The target is a glutaredoxin domain-containing protein from unclassified Candidatus Saccharibacteria.

Target sequence: MAKDITIYTTNTCAYCVMVKKWLTAKGKPYQEVNLDETPERAEEAYKISGQLAVPVTVVTKDDDQKEVIIGYNLAKLAPAVS

Starting nanobody, numbered sequentially like the target: QVQLVESGGGLVQAGGSLRLSCAVSGRTASYPVDGWFRQAPGKEREFVATIRVYDGKTLYADSVKGRFTISRDTAKNMVFLQMNSLKIEDTALYYCAVMKFGEGVSDDDPDDYDYWGQGTQVTVSS

The predicted pose of the binder on its target:
Amino acid sequence: MAKDITIYTTNTCAYCVMVKKWLTAKGKPYQEVNLDETPERAEEAYKISGQLAVPVTVVTKDDDQKEVIIGYNLAKLAPAVS
Amino acid sequence: QVQLVESGGGLVQAGGSLRLSCAVSGRTASYPVDGWFRQAPGKEREFVATIRVYDGKTLYADSVKGRFTISRDTAKNMVFLQMNSLKIEDTALYYCAVMKFGEGVSDDDPDDYDYWGQGTQVTVSS
């Protein structure tokens, strides 16, 4: 069961918009880290995902395990946030 | 806003060396990749070398590997391309560029780079 959801985004990221809309439609609250607005957090996004790609969705489970989903990937997102 | 200015180009004999410099101003922390690209007359712009800011990881085109070295001076906001053992086919306009996070980005794809310099000409003669 998802405890916390964080999504890393940029202003020019269509897939980021799609993930946010999907999470909202599923009733899943999330925190957004927009790397254009808070560029000092870019290094943390890179360290978490190992990539320069957005969106990056980090789901923290009730047991504090984290799942990192890169891109618009509902096959991974749906079970992660359940 | 980010501005990039290349320098160090010129005419050099085959087998010689040049060092290109790129002064980067206005950079924020969200531009984690610096790159050098080149364009010969009548050809598409091609990847030469990239360096990632956060871990220093480099990537080189096969045609320059072992001859060219990309490096950064973070304190001065400078990116360099040391070019050794130059060949006639290295003749091109050389550009520096920077990239931020994005959808499906590749270090070696010029279409993923956000800001570009004006270029510096390298001409290698026999």

Every structure and every effect on binding described here is a computed prediction, not a measurement.

## Candidate 1: V33Y

With V33Y, the modelled interaction gets weaker. The binder's Val33, in CDR1, rests against Leu52 in a target loop, whereas the tyrosine variant cannot be placed reliably. The ring may be too bulky for this spot. The starting design remains the running best.

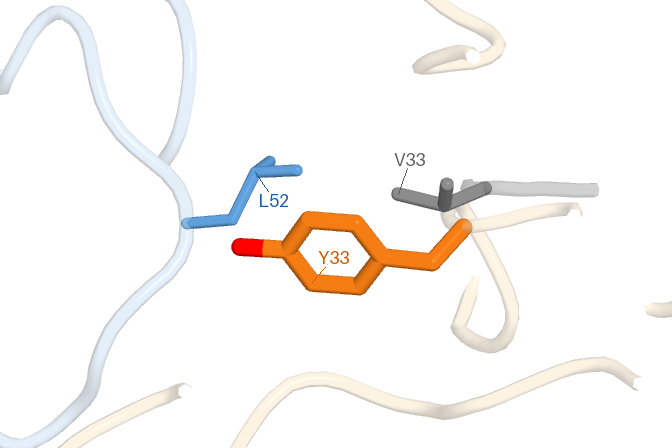
V33Y beside target Leu52, with the old side chain in gray, the new one in orange and target residues in blue. In every panel, a dashed line is a polar contact in that particular model; the description keeps to bonds found in a majority of the models.

## Candidate 2: F101M

F101M is predicted to stabilize the complex. In CDR3, Phe101 occupies a largely hydrophobic patch formed by the target's Leu35, Ala42, Ala45, Tyr46, Leu52 and Val54. Methionine keeps all of these partners except Leu35, and its flexible chain may fit the patch more comfortably than a rigid ring. This candidate becomes the running best.

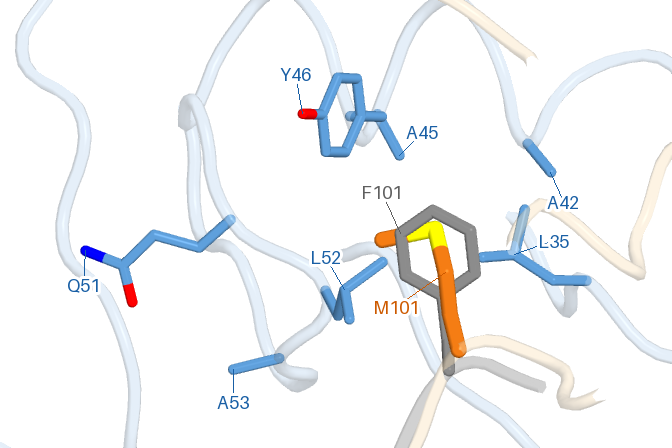
F101M among target Leu35, Ala42, Ala45, Tyr46 and Leu52.

## Candidate 3: R52H

The predicted effect of R52H is negative. At this CDR2 position, arginine and histidine both hydrogen-bond to the target's Tyr46 and lie against it and Leu52, so the contacts do not explain the difference. Arginine stays in the running best.

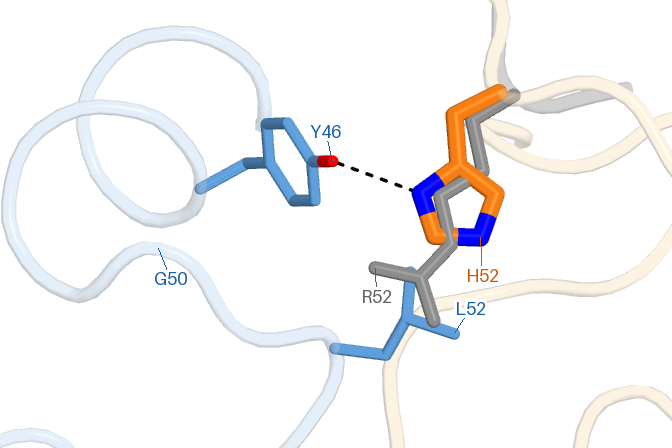
R52H with target Tyr46, Gly50 and Leu52.

## Candidate 4: D55N

D55N is expected to hurt badly. Asp55, in CDR2, touches and hydrogen-bonds to the target's Tyr46, but with asparagine no dependable binding arrangement emerges. Because the two side chains are almost the same size, the carboxylate's charge or its strength as a hydrogen-bond acceptor probably matters. The mutation is dropped.

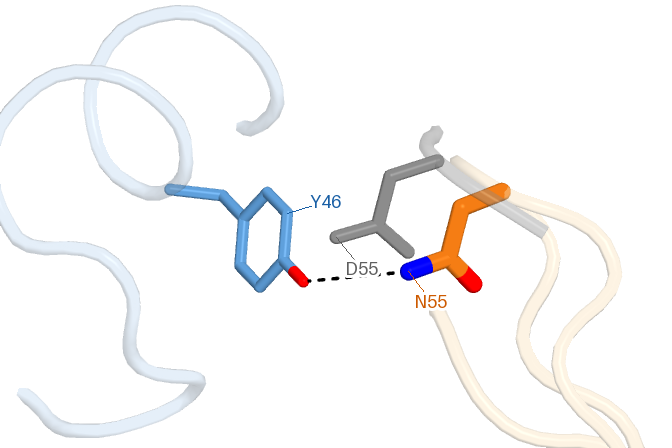
D55N next to target Tyr46.

## Candidate 5: Y54I, D55G, M101L

Together, Y54I, D55G and M101L make the modelled interaction much weaker. In the running best, the binder's Tyr54 covers Ala42, Glu43 and Tyr46 on a target helix, Asp55 bonds to Tyr46, and Met101 fills the hydrophobic patch. The variant's position on the target is uncertain. Losing Asp55 could be enough, given candidate 4, but the effects cannot be separated. None is kept.

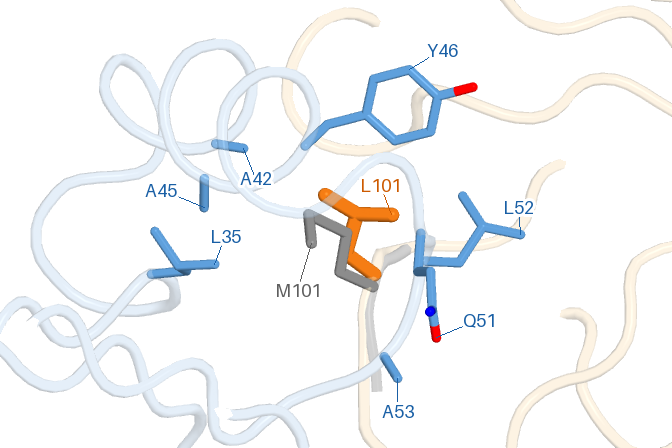
M101L, laid onto the earlier design's pose, among target Leu35, Ala42, Ala45, Tyr46 and Leu52.

## Candidate 6: S30V

S30V is expected to help. Ser30, in CDR1, touches the target's Pro39, while valine meets Leu35 instead, a hydrophobic pairing that may explain the gain. Elsewhere, the binder's Lys100 picks up target Thr10, while Met101 loses target Ala45 and Val105 loses target Leu52. The running best now carries F101M and S30V.

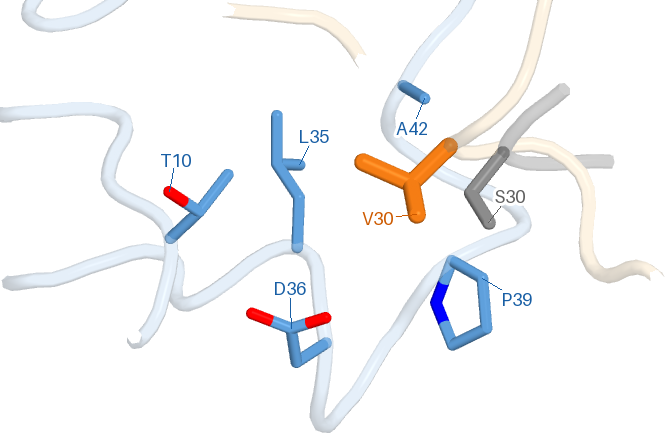
S30V with target Thr10, Leu35, Asp36, Pro39 and Ala42.

## Candidate 7: P32M, D55Y, K100Y

The combination of P32M, D55Y and K100Y is predicted to destabilize the complex severely. Beforehand, Pro32 in CDR1 touches target Leu52, and Asp55 bonds to target Tyr46. Lys100 in CDR3 contacts the target's Thr10, hydrogen-bonds to Thr12 and forms a salt bridge with Asp36. The variant finds no convincing placement. Removing both charges is a plausible cause, though no single mutation can be blamed. All are discarded.

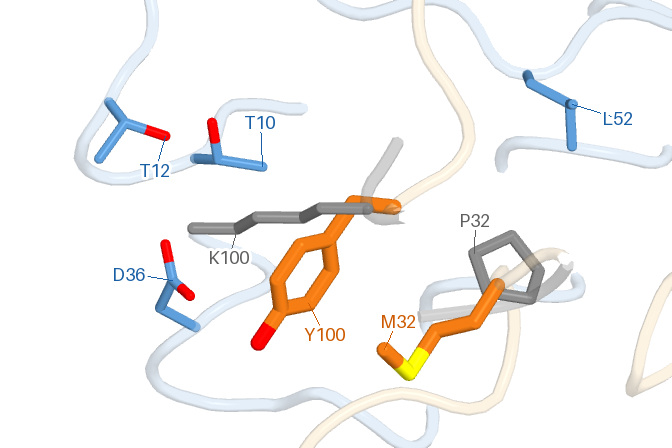
K100Y and P32M, laid onto the earlier design's pose, with target Thr10, Thr12, Asp36 and Leu52.

## Candidate 8: V30S, P32I, R52H

With V30S, P32I and R52H, the modelled interaction gets stronger. The restored Ser30 returns from the target's Leu35 to Pro39. Ile32 reaches target Tyr46 as well as Leu52, and His52 preserves arginine's hydrogen bond to Tyr46 while also leaning on that residue. The binder's Met101 regains target Ala45 and Val54, and Val105 regains Leu52. In exchange, Tyr54 and Met101 leave target Ala42, and Lys100 leaves Thr10.

This sequence differs from candidate 3 only by P32I, so isoleucine is beneficial when His52 is present, perhaps by adding nonpolar surface between the target's Tyr46 and Leu52. The new running best carries P32I, R52H and F101M.

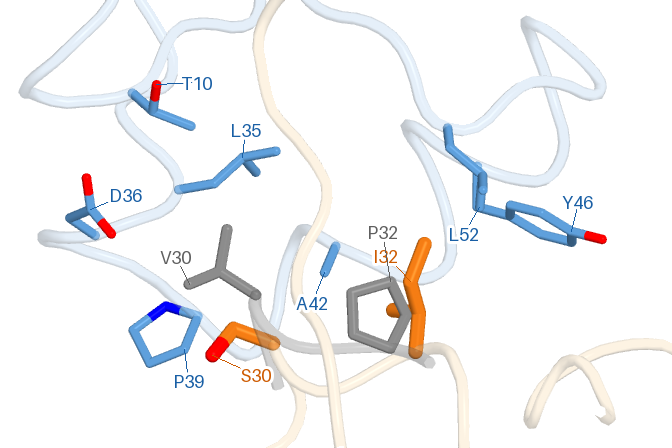
V30S and P32I with target Leu35, Pro39, Ala42, Tyr46 and Leu52.

## Candidate 9: A29G, V33L, Y54V

A29G, V33L and Y54V have a strongly negative predicted effect. Position 29 in CDR1 only grazes the target before and after, and Leu33 keeps valine's contact with target Leu52. Valine at binder position 54 still meets the target's Glu43 and Tyr46 and adds Lys47. Met101 gains target Ala42, while Asp107 in CDR3 loses Leu52. The missing aromatic ring may matter, but it is not tested alone. The running best is unchanged.

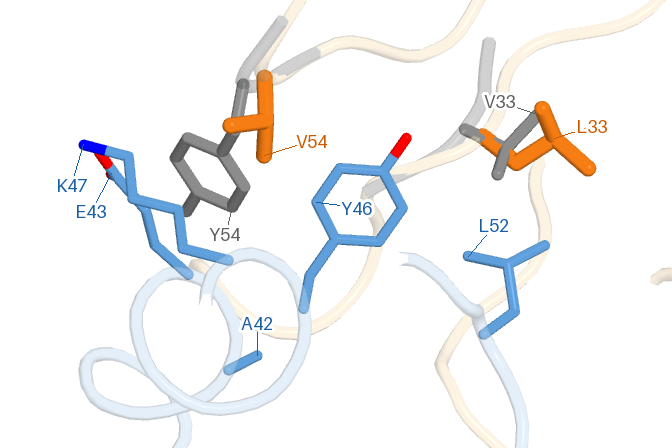
Y54V and V33L with target Ala42, Glu43, Tyr46, Lys47 and Leu52.

## Candidate 10: Y54W, D107R

Pairing Y54W with D107R is expected to hurt considerably. Tryptophan keeps the target's Glu43 but trades Tyr46 for Ala42. Arg107 touches target Leu52 as aspartate does, although the binder's His52 loses that partner. Either the larger ring or the reversed charge could be responsible, and neither is carried forward.

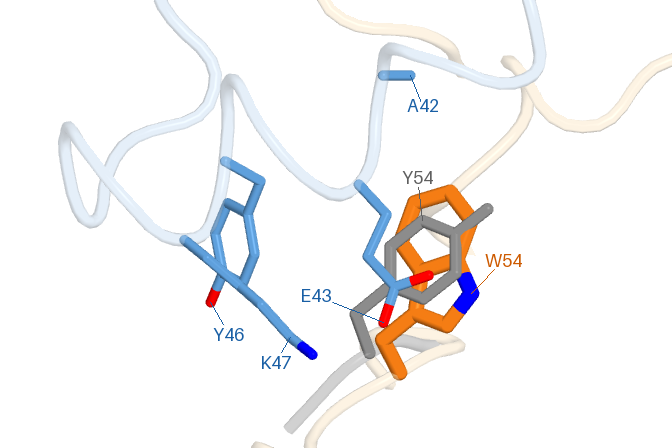
Y54W with target Ala42, Glu43, Tyr46 and Lys47.

## Candidate 11: M99Y, E103T

The modelled interaction gets far weaker with M99Y and E103T, both in CDR3. Tyr99 retains methionine's contact with target Leu52. Glu103 lies along the target's Cys13, Ala14 and Tyr15 and hydrogen-bonds to the backbone of the latter two, whereas threonine makes no lasting contact. The binder's Met101 also loses target Val54, Gly102 loses its backbone bond to that residue, and Val105 loses Leu52. This suggests that Glu103 anchors the loop, although Tyr99 may share the blame. Both mutations are dropped.

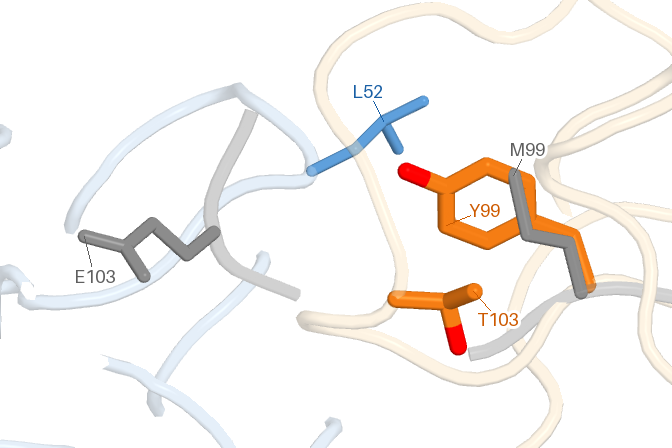
E103T and M99Y near target Leu52, with the old binder laid onto the new pose.

## Candidate 12: I32L

I32L is predicted to destabilize the complex markedly. Leucine keeps the target's Tyr46 and Leu52 and adds Ala42, while the binder's Asp107 loses Leu52. These small shifts hardly account for the result. Since the residues are isomers, shape is the likely issue: isoleucine branches next to the backbone, leucine one carbon farther out. The running best keeps Ile32.

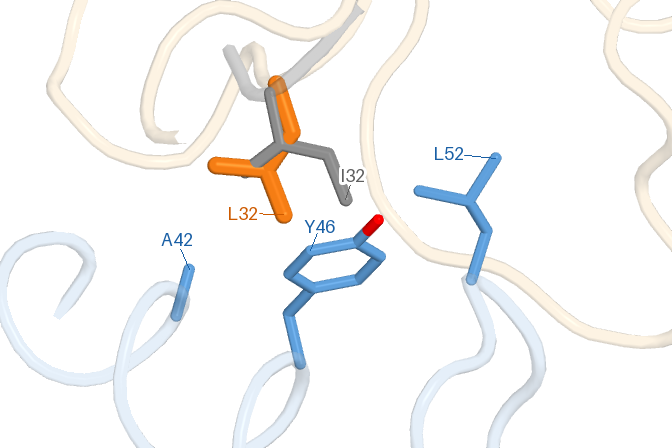
I32L with target Ala42, Tyr46 and Leu52.

## Candidate 13: H52S, Y54L

For H52S with Y54L, the predicted effect is sharply negative. Serine merely brushes the target's Tyr46, giving up histidine's hydrogen bond and its contact with Leu52. Leu54 keeps target Glu43 and Tyr46, and the binder's Thr28 loses target Pro39. Serine seems too short for its role, but the loss of the tyrosine ring may also contribute. Neither mutation is kept.

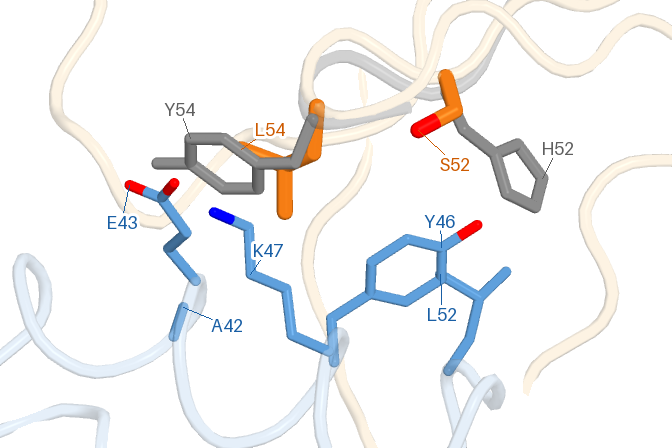
Y54L and H52S with target Ala42, Glu43, Tyr46, Lys47 and Leu52.

## Candidate 14: G102K

G102K weakens the modelled interaction. Gly102, in CDR3, forms backbone-to-backbone hydrogen bonds with the target's Leu52 and Val54, and lysine preserves them. The binder's Met101 and Val105 gain target Ala53, while Ile32 loses Tyr46. Accommodating a side chain here may strain the loop, though the contacts offer no clear cause. Glycine stays.

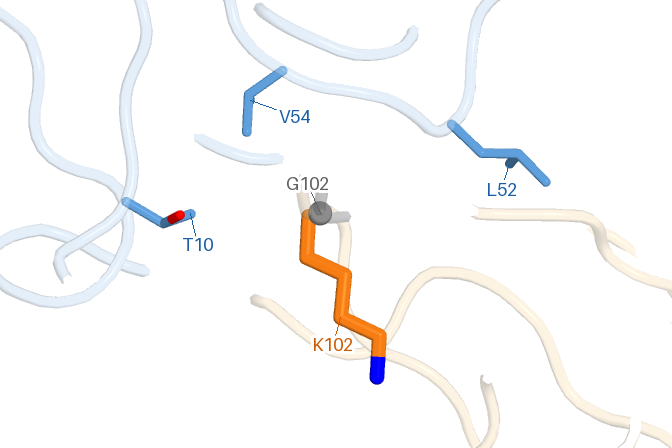
G102K with target Thr10, Leu52 and Val54.

## Candidate 15: E103V

E103V is expected to hurt greatly. Valine still touches the target's Cys13 and Tyr15, but loses Ala14 and the hydrogen bonds to the backbone of Ala14 and Tyr15. A carboxylate suits exposed backbone NH groups, such as those at the start of a helix. Valine cannot bond to them, and threonine in candidate 11 is probably too short to reach. The running best retains Glu103.

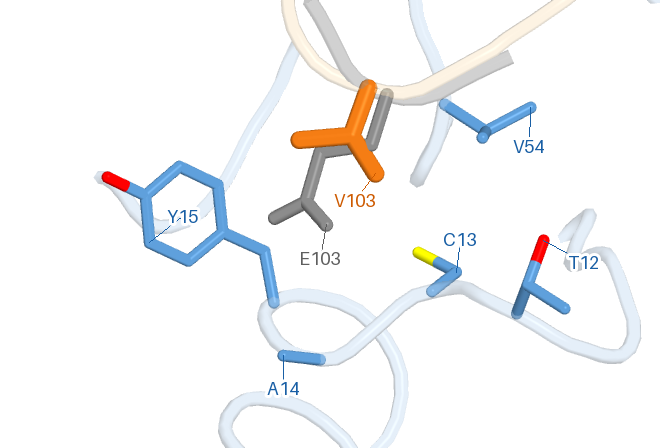
E103V with target Thr12, Cys13, Ala14, Tyr15 and Val54.

## Candidate 16: V105Y

The predicted effect of V105Y is strongly negative. Val105, in CDR3, sits against target Leu52, and the tyrosine variant has no trustworthy pose. As at binder position 33, there may be too little room for a large ring beside this leucine. The mutation is discarded.

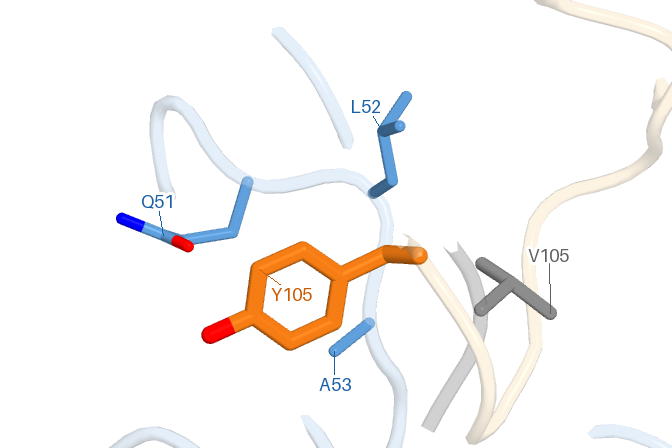
V105Y with target Gln51, Leu52 and Ala53.

## Candidate 17: I32V, D107E

I32V and D107E together are predicted to stabilize the complex. Valine gives up isoleucine's contacts with target Tyr46 and Leu52 for only a light touch on Ala42 and Leu52. Glu107 keeps aspartate's charge and its contact with Leu52, while the binder's Thr28 loses target Pro39. The contacts do not explain the gain, and neither mutation can be credited alone. This candidate becomes the running best.

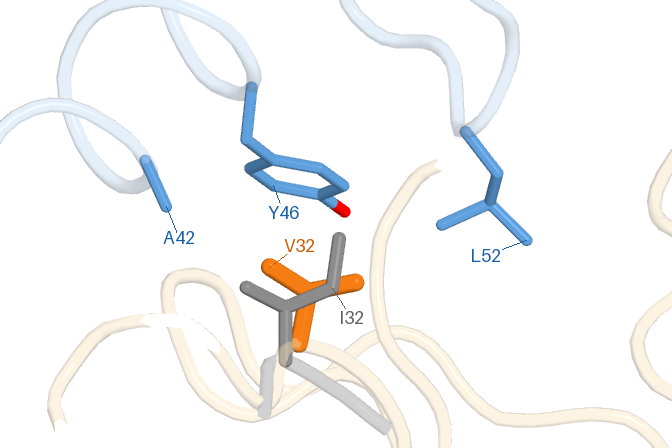
I32V with target Ala42, Tyr46 and Leu52.

## The resulting design

Candidate 17 is the best overall. It differs from the start by P32V, R52H, F101M and D107E, and its confidently modelled interaction is much stronger.

Final sequence: QVQLVESGGGLVQAGGSLRLSCAVSGRTASYVVDGWFRQAPGKEREFVATIHVYDGKTLYADSVKGRFTISRDTAKNMVFLQMNSLKIEDTALYYCAVMKMGEGVSEDDPDDYDYWGQGTQVTVSS

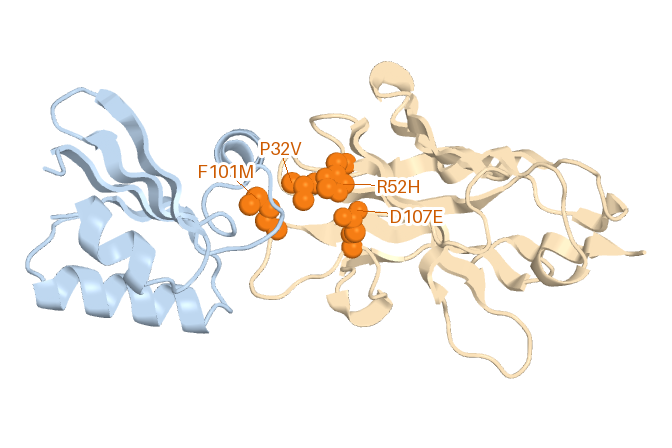
The final complex, with the target in pale blue, the binder in pale orange and side chains that differ from the start as orange spheres.

## What the target wants

The predictions favor a binder that surrounds the target's Leu52 and Tyr46. Binder Val33, Met99, Val105 and Glu107 line Leu52, while methionine at 101 suits the adjoining hydrophobic patch better than phenylalanine. His52, Tyr54 and Asp55 gather around target Tyr46, with His52 and Asp55 supplying hydrogen bonds. Histidine appears in the best design, although it is unfavorable as a lone replacement for arginine alongside Pro32. The best designs have a beta-branched residue, isoleucine or valine, at 32.

CDR3 provides further polar anchors. Lys100 pairs with target Asp36, Gly102 bonds to the backbone of Leu52 and Val54, and Glu103 reaches the backbone of Ala14 and Tyr15.

The predictions disfavor tyrosine at binder positions 33 and 105, leucine at 32, lysine at 102, and loss of the carboxylate at 55 or 103. Every candidate that replaces Tyr54 or Lys100 is also predicted to fare much worse, although those mutations always come with others.